# Minibinder replacements against a bacterial CoA-transferase

Target, a bacterial CoA-transferase: MSYSDAELLTVMAARRLDDGTAVFAGVGIPLLAAILARHTHAPRLMIVVEGGIFDPEVLPGRLPISTNEMRVAHRALMLTGITDTFLYAQRGFLDVGFIGGAQVDRFGNVNSSVIGPYDHPKVRLPGSGGANDIISLCREVIVVTTHEARRFVPRVDFITSPGFVDGGDSRKAAGLHFGKVSGVVTNLGIMGFDERTRTMRLEAVHPGVTAEMVQQATGFELPAPDVVPTTDPPTAAELDLLRSLDPDRRLLR

Starting binder: DREDQRQIHRKFFEFARRLKRNPEYARRQGISDRQLRRMLEFLAFRTKRYGFDELLEEVEELMRS

Predicted structure:
């Protein structure tokens, strides 16, 4: 077995996507995961990329690292306006939105913009920006990020994508009636949220990882079931395909 | 929610139809023939899953043209 944390994360995120669904993904690992899924178990997956691009063609060795690189690399595709993307991304068209960030807290709130002292509201309202607007229209949101204690914090410094807010019914009380954060995928394991308290809990670990290792990498108490399932390792076919998509290992280092 | 999904998918179909019938428009939107085929295949699968029979027939006819 020989794969990097980035390769593991990408495979595990890809496995969250079902065939015949629509996924919103930002550039980077989330986009690569969506492309992997489309070329393995989800050939009818529709990929909508941050910036409003439908099912972009990504050539081997040409993976964009930013939205700006995506627009340059796919100049003709960028004539599809963000308005058309919003029209088709109306509530419920997009099944899954992948989101990453600098911080994730126990309620699944994500901070992708700011760390440290800030003078802004703790909750970013839907409609405040392009990517946050589209994420709020997805039926589910899945956090995809590396698992580090500095990233998994008791409370994010600033909410750019609201999860379950303060837990319990607080998301609904804040007027956020649509969608949910359905899971968190990392290089260590998979987390979900308790149905009553809406607090994060461990659902599975990846090969070679123990629940204790995940807890040590998490800055808050992370409940786990008595028996924690282990995910199946990346297959040779998955890894070969990923490596063909990113042969210079720009994202898969 | 089902009727909202029907209307959303109808709008997506109208966009795809315009692209298929107007190559200059498709070029201006940056949509290749491959992307359009993918959009129509996805639309056919979704409309079948939702049971939107009339729309599915329109999608399949467009794919054949």
């Amino acid at each position: 077995m020989s794969y990097s944390d980035a390769e593991l994360l990408t495979v595990m995120a890809a496995r969250r996507l079902d065939d015949g669904t629509a996924v919103f993904a930002g550039v980077g690992i989330p986009l690569l995961a969506a492309i992997l899924a489309r070329h393995t178990h989800a050939p009818r997956l529709m990929i909508v990329v941050e910036g409003g691009i439908f099912d972009p063609e990504v050539l081997p060795g040409r993976l964009p690292i930013s939205t700006n690189e995506m627009r340059v690399a796919h100049r003709a595709l960028m004539l599809t306006g963000i308005t058309d993307t919003f029209l088709y991304a109306q509530r419920g068209f997009l099944d899954v939105g992948f989101i990453g960030g600098a911080q994730v807290d126990r309620f699944g709130n994500v901070n992708s913009s700011v760390i440290g002292p800030y003078d802004h509201p703790k909750v970013r309202l839907p409609g405040s920006g392009g990517a946050n607007d589209i994420i709020s229209l997805c039926r589910e949101v899945i956090v995809v990020t590396t698992h580090e204690a500095r990233r998994f914090v008791p409370r994010v410094d600033f909410i750019t994508s609201p999860g379950f807010v303060d837990g319990g019914d607080s998301r609904k009380a804040a007027g956020l009636h649509f969608g949910k954060v359905s899971g968190v995928v990392t290089n260590l394991g998979i987390m979900g949220f308790d149905e009553r308290t809406r607090t994060m809990r461990l659902e599975a670990v990846h090969p070679g990882v123990t629940a204790e290792m995940v807890q040590q990498a998490t800055g808050f108490e992370l409940p786990a079931p008595d028996v924690v399932p282990t995910t199946d390792p990346p297959t040779a076919a998955e890894l070969d395909l990923l490596r063909s998509l990113d042969p210079d290992r720009r994202l898969l280092r | 929610d089902r009727e909202d999904q029907r209307q959303i998918h109808r709008k997506f179909f109208e966009f795809a139809r315009r692209l298929k019938r107007n190559p200059e428009y498709a070029r201006r939107q940056g949509i290749s023939d491959r992307q359009l085929r993918r959009m129509l295949e996805f639309l056919a699968f979704r409309t079948k899953r939702y049971g939107f029979d009339e729309l599915l027939e329109e999608v399949e006819e467009l794919m054949r043209s």

All structures here were computed, and the effect of each replacement was inferred from those predictions rather than measured.

## Round 1: Q5M

The first replacement, Q5M, fell in the binder's first helix, where Q5 hydrogen-bonded to the backbone of target G92. The variant was predicted to bind the target about equally well, and the starting design remained the parent sequence.

M5 made no lasting contact with the target, while binder F15 settled against target F86. Methionine lacks glutamine's hydrogen-bonding amide, so either the bond to G92 was worth little or the new aromatic contact offset its loss.

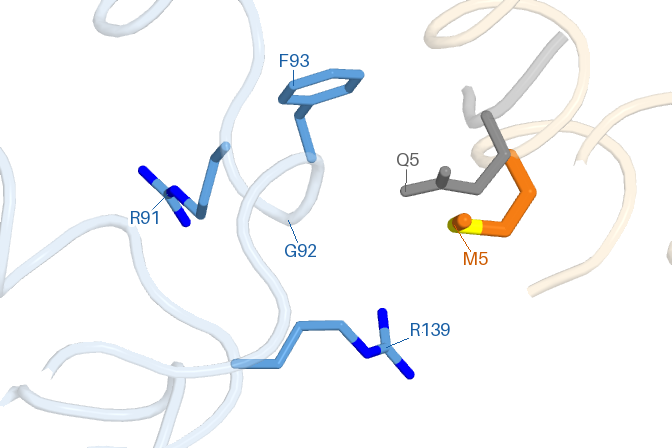
Q5M beside target R91, G92, F93 and R139, with the old side chain in gray, the new one in orange and the target's residues in blue. Dashes in these pictures mark polar contacts in a single prediction; the text goes by what most predictions agree on, which may be fewer bonds.

## Round 2: R34Y/R46S

R34Y/R46S replaced two arginines in the binder's third helix. R34 formed salt bridges with target D55 and E57, lay against E57 and hydrogen-bonded to the D55 backbone. R46 paired with target D95 and bonded to the backbone of target F93. The pair amounted to a large downgrade in predicted binding and was dropped.

The variant could not be placed reliably on the target. Neither tyrosine nor serine is charged, so the binder may have lost its hold on two acidic sites at once. The damage could not be divided between the replacements.

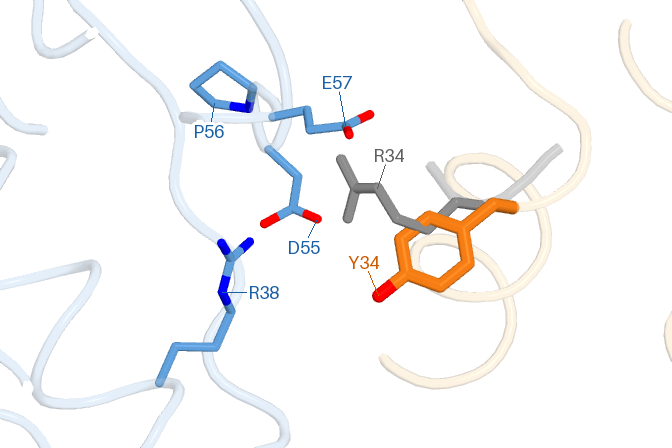
R34Y, with the variant laid onto the parent sequence's pose, near target R38, D55, P56 and E57.

## Round 3: R34H

R34H changed only the binder arginine that engaged target D55 and E57. The sequence containing it bound more loosely in the prediction and was not kept.

H34 hydrogen-bonded to target D55 and touched target V58, but the salt bridges were gone. Binder M39 reached target I53, while binder F12 and Q35 both lost hold of target F54. Histidine is shorter than arginine and mostly neutral, which probably made it a poor partner for this acidic loop.

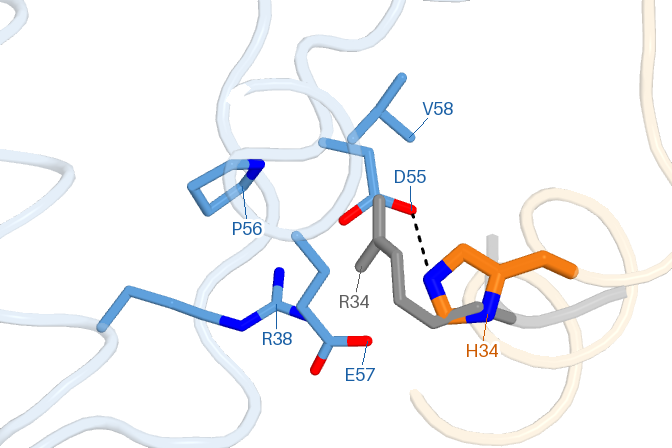
R34H among target R38, D55, P56, E57 and V58.

## Round 4: F42I

F42I altered a third-helix binder residue whose ring rested on target T21, A22, M46 and F93. With isoleucine swapped in, the design was modelled as a weaker binder, and the parent sequence stood.

I42 touched target R44 and M46 but none of the ring's other partners. Binder F12 traded target F54 for M46, binder F15 met target F86, and binder R34 lost its bond to the target D55 backbone. A smaller, branched side chain apparently could not cover the surface spanned by the flat ring.

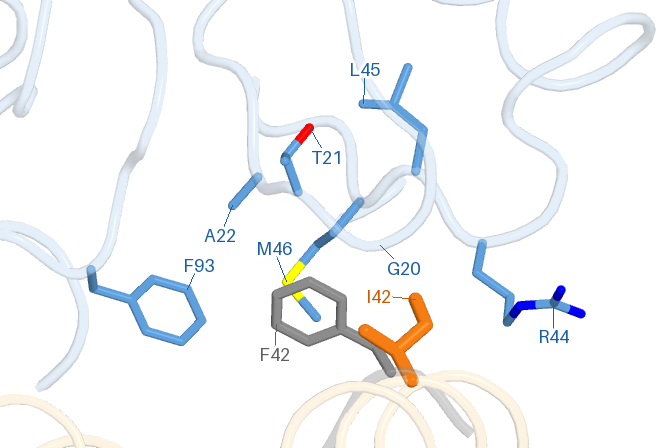
F42I with target G20, T21, A22, R44, L45, M46 and F93.

## Round 5: R38K

R38K replaced a third-helix binder arginine that formed a salt bridge with target D55 and hydrogen-bonded to the backbones of target P43 and L45. It also lay against the target's own R38, despite their matching charges. Compared with the parent sequence, the computed outcome was negative for binding, so the replacement was discarded.

K38 stayed near the positive charge of target R38 but made neither the salt bridge nor the backbone bonds. Binder F12 and Q35 again let go of target F54. Positive charge alone seemed insufficient: arginine's flat guanidinium group can donate hydrogen bonds in several directions and stack on another arginine, which lysine's amine does far less well.

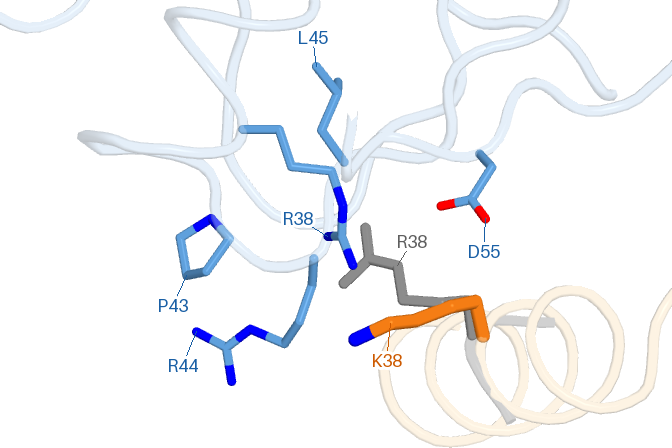
R38K facing target R38, P43, R44, L45 and D55.

## Round 6: R38E

R38E reversed the charge of the same binder residue, which sat between target R38, target D55 and the backbone at target P43 and L45. Introducing it lowered predicted binding, and the arginine was retained.

E38 formed a salt bridge with target R38 but also came close to the negative target D55, and the binder shifted on the target. Binder F12 and Q35 lost target F54, and binder R34 lost its bond to the D55 backbone. Like lysine, glutamate did not reproduce arginine's hydrogen bonds, which probably mattered more than relieving the repulsion between the arginines.

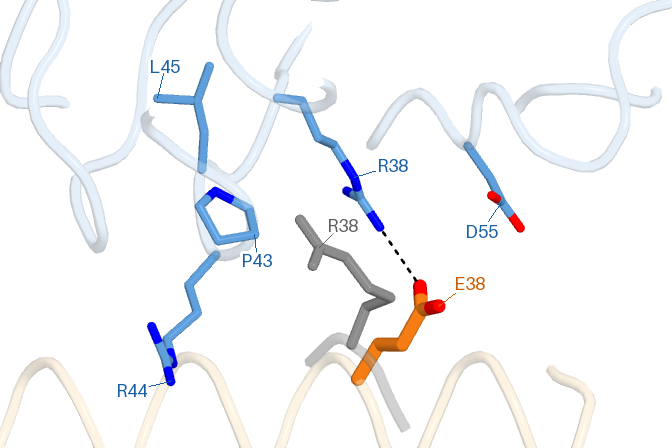
R38E with target R38, P43, R44, L45 and D55.

## Round 7: R27K/F42V

R27K/F42V combined a change at binder R27, in the second helix and with no consistent target contact, with another at binder F42, the ring on target T21, A22, M46 and F93. This variant probably bound the target less well, according to the prediction, and was set aside.

K27 also stayed off the target, and V42 reached only target M46. Binder F12 again moved from target F54 to M46, and binder I8 lost target Q90. The resemblance to F42I pointed to the missing ring as the likelier cause, although R27K was never tested alone.

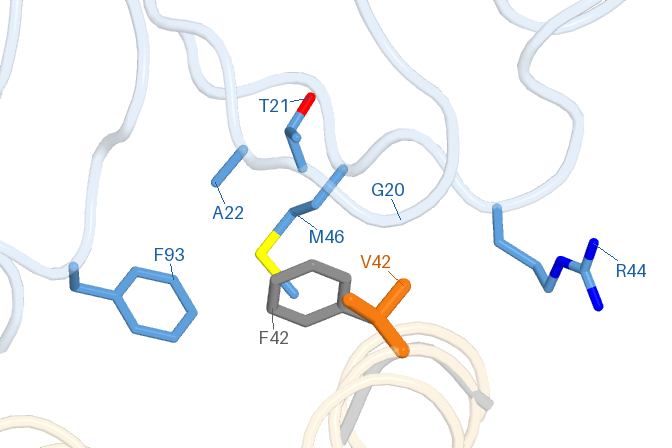
F42V with target G20, T21, A22, R44, M46 and F93.

## Round 8: M39Q

M39Q put a polar amide in place of the third-helix binder methionine that leaned on target M46. It was a downgrade to predicted binding and was not carried forward.

Q39 still touched target M46 and added target I53. However, binder F12 and Q35 lost target F54, and binder R34 lost its bond to the target D55 backbone. An amide among these hydrophobic side chains may have been hard to satisfy and may have unsettled the neighboring contacts.

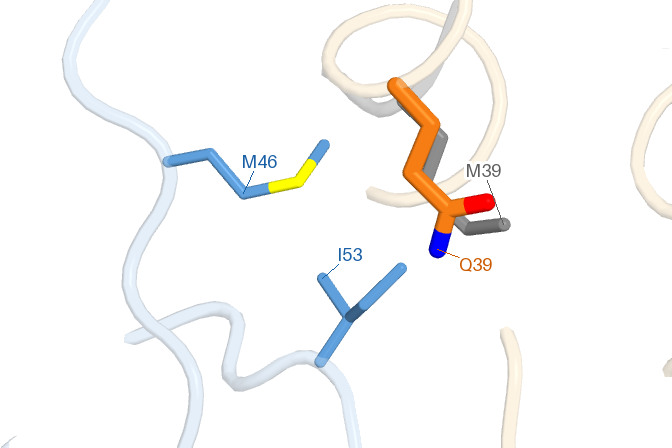
M39Q next to target M46 and I53.

## Round 9: A16V

A16V enlarged a residue in the binder's first helix that had no regular contact with the target. The sequence containing it was predicted to bind more tightly and became the parent sequence.

V16 did not touch the target either. Elsewhere, binder D1 formed a salt bridge with target R139, binder Q5 brushed the same arginine and binder Q29 met target I82, while binder I8 left target Q90. The effect was presumably indirect, perhaps because the extra bulk adjusted how the binder's helices sat together.

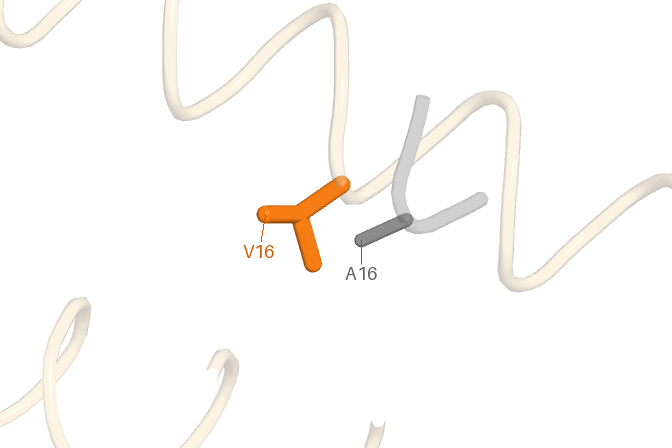
A16V, with no target residue close enough to be drawn.

## Round 10: Q35K

Q35K added a positive charge in the binder's third helix, where Q35 hydrogen-bonded to the backbone of target F54. With lysine swapped in, the binder came out weaker in the prediction, so the A16V design remained the parent sequence.

K35 kept that bond and lay against target D55, and binder R49 gained a salt bridge with target D18. Meanwhile binder R34 lost its bond to the D55 backbone and binder D1 parted from target R139. Lysine may have disturbed a site already served by binder R34 and R38, but these mixed changes did not clearly explain the result.

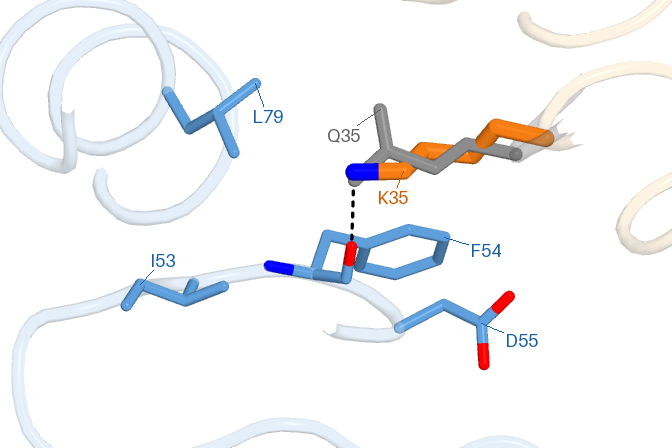
Q35K near target I53, F54, D55 and L79.

## Round 11: F12W/R46Q

F12W/R46Q changed both the first and third helices of the binder. F12 nestled among target F54, F86 and F93, while R46 now bonded to the backbone of target G20 and still paired with target D95. Against the parent sequence, the computed outcome was strongly negative for binding, and both replacements were dropped.

No dependable arrangement of the complex emerged. Tryptophan may have been too large for the aromatic cluster, and glutamine could not form the salt bridge. Either or both could have been responsible.

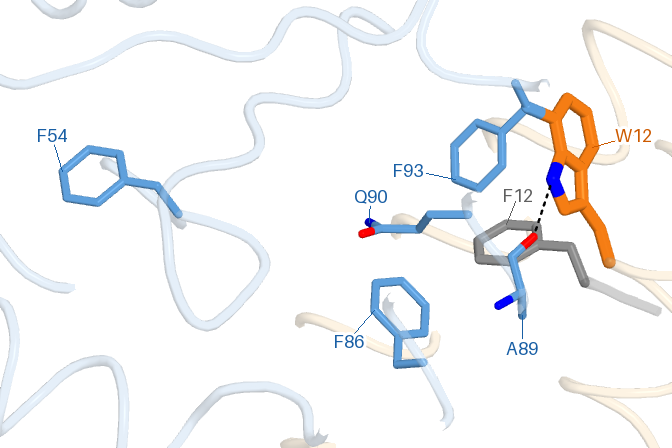
F12W with target F54, F86, A89, Q90 and F93.

## Round 12: R46K

R46K kept the positive charge of the binder residue that contacted target D95 and the target G20 backbone. Introducing it raised predicted binding, and it joined A16V in the parent sequence.

K46 held the salt bridge with target D95 but not the backbone bond. Binder F15 and Y25 gained contacts with target T83 and I82, respectively, and binder R49 bonded to the target D19 backbone, while binder D1 lost target R139. Unlike position 38, this site apparently did not need a guanidinium group, and the slimmer lysine may have let the binder seat better.

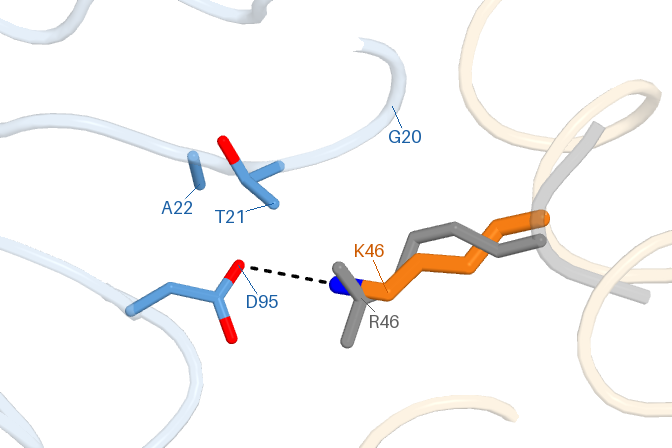
R46K with target G20, T21, A22 and D95.

## Round 13: D4R

D4R reversed a charge near the start of the binder's first helix, where D4 made no persistent target contact. The variant was expected to bind about as well as the parent sequence, which stayed unchanged.

R4 hydrogen-bonded to the backbone of target R91. A bond made by a flexible side chain at the edge of an interface competes with water, which may be why it brought no clear benefit.

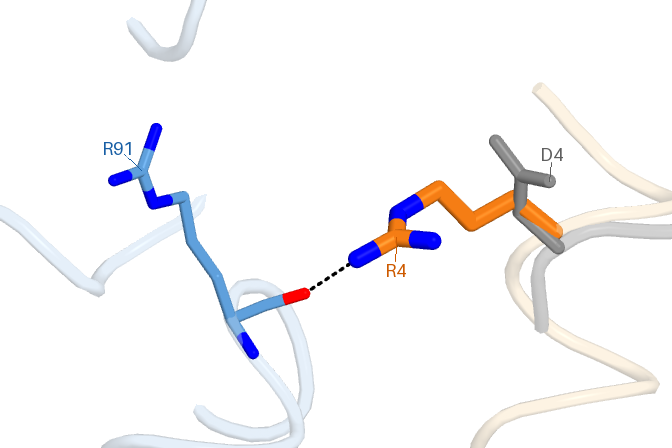
D4R beside target R91.

## Round 14: Q5M

Q5M was tried again, now on the A16V/R46K parent sequence, in which binder Q5 only grazed target R139. This time it was a downgrade to predicted binding, and it was rejected.

M5 lay against target R139, but binder F12, F15 and Q29 lost target F54, T83 and I82, respectively. In round 1 the same replacement had been neutral and F15 had gained a contact. Its effect thus seemed to depend on how the rest of the binder was seated.

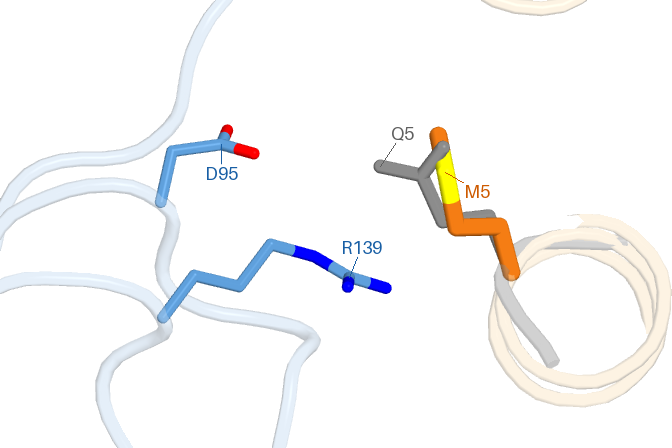
Q5M near target D95 and R139.

## Round 15: Q7R/L43S

Q7R/L43S changed binder Q7 in the first helix and binder L43 in the third, neither of which held a stable contact with the target. The sequence containing both bound more tightly in the prediction and became the parent sequence.

Neither R7 nor S43 engaged the target. Binder Q5 regained its bond to the target G92 backbone, binder H9 touched target F93, and binder K46 exchanged its salt bridge with target D95 for a bond to the target G20 backbone. Binder F45 and R49 lost target D19. The gain was probably indirect and could not be assigned to either replacement.

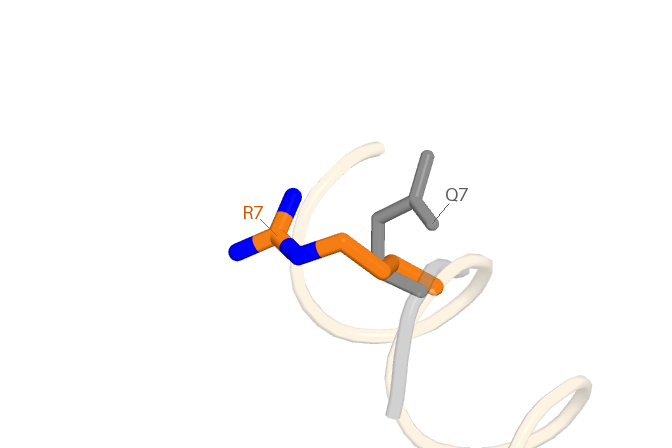
Q7R, with no target residue near enough to be shown.

## The resulting design

The best design carried Q7R/A16V/L43S/R46K. It was predicted to bind far better than the starting design, and its interface was modelled with confidence.

Final sequence: DREDQRRIHRKFFEFVRRLKRNPEYARRQGISDRQLRRMLEFSAFKTKRYGFDELLEEVEELMRS

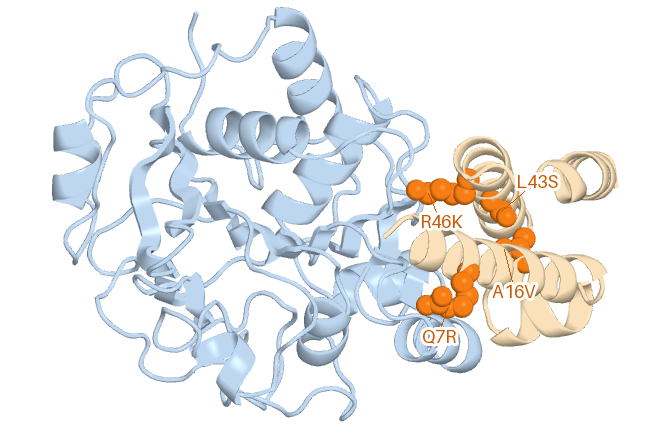
The whole final complex, with the target in pale blue, the binder in pale orange and the side chains that differ from the start as orange spheres.

## What the target wants from a binder

The predictions favored a hydrophobic center, with binder F42 spread over target T21, A22, M46 and F93, and binder F12 among target F54, F86 and F93. Binder M39 also touched target F54 in the final design, and binder F15 covered target I82, T83 and F86. Smaller branched residues at 42 and glutamine at 39 were disfavored, as was tryptophan at 12, though only as part of a pair. Every variant seen to separate binder F12 from target F54 had weaker predicted binding.

Around target D55 and E57, the predictions favored arginine at binder positions 34 and 38, and glutamine over lysine at 35. These residues bonded to the target's backbone, and the arginines added salt bridges. Neither keeping nor reversing the charge at 38 substituted for arginine.

At binder position 46, lysine was preferred to arginine, although its salt bridge with target D95 proved dispensable. Neutral residues there appeared only in the pairs with the largest predicted losses, so they remained suspect. Finally, the predictions rewarded some changes away from direct contact, at position 16 and at 7 and 43 together, while new peripheral contacts at 4 and 5 brought no gain.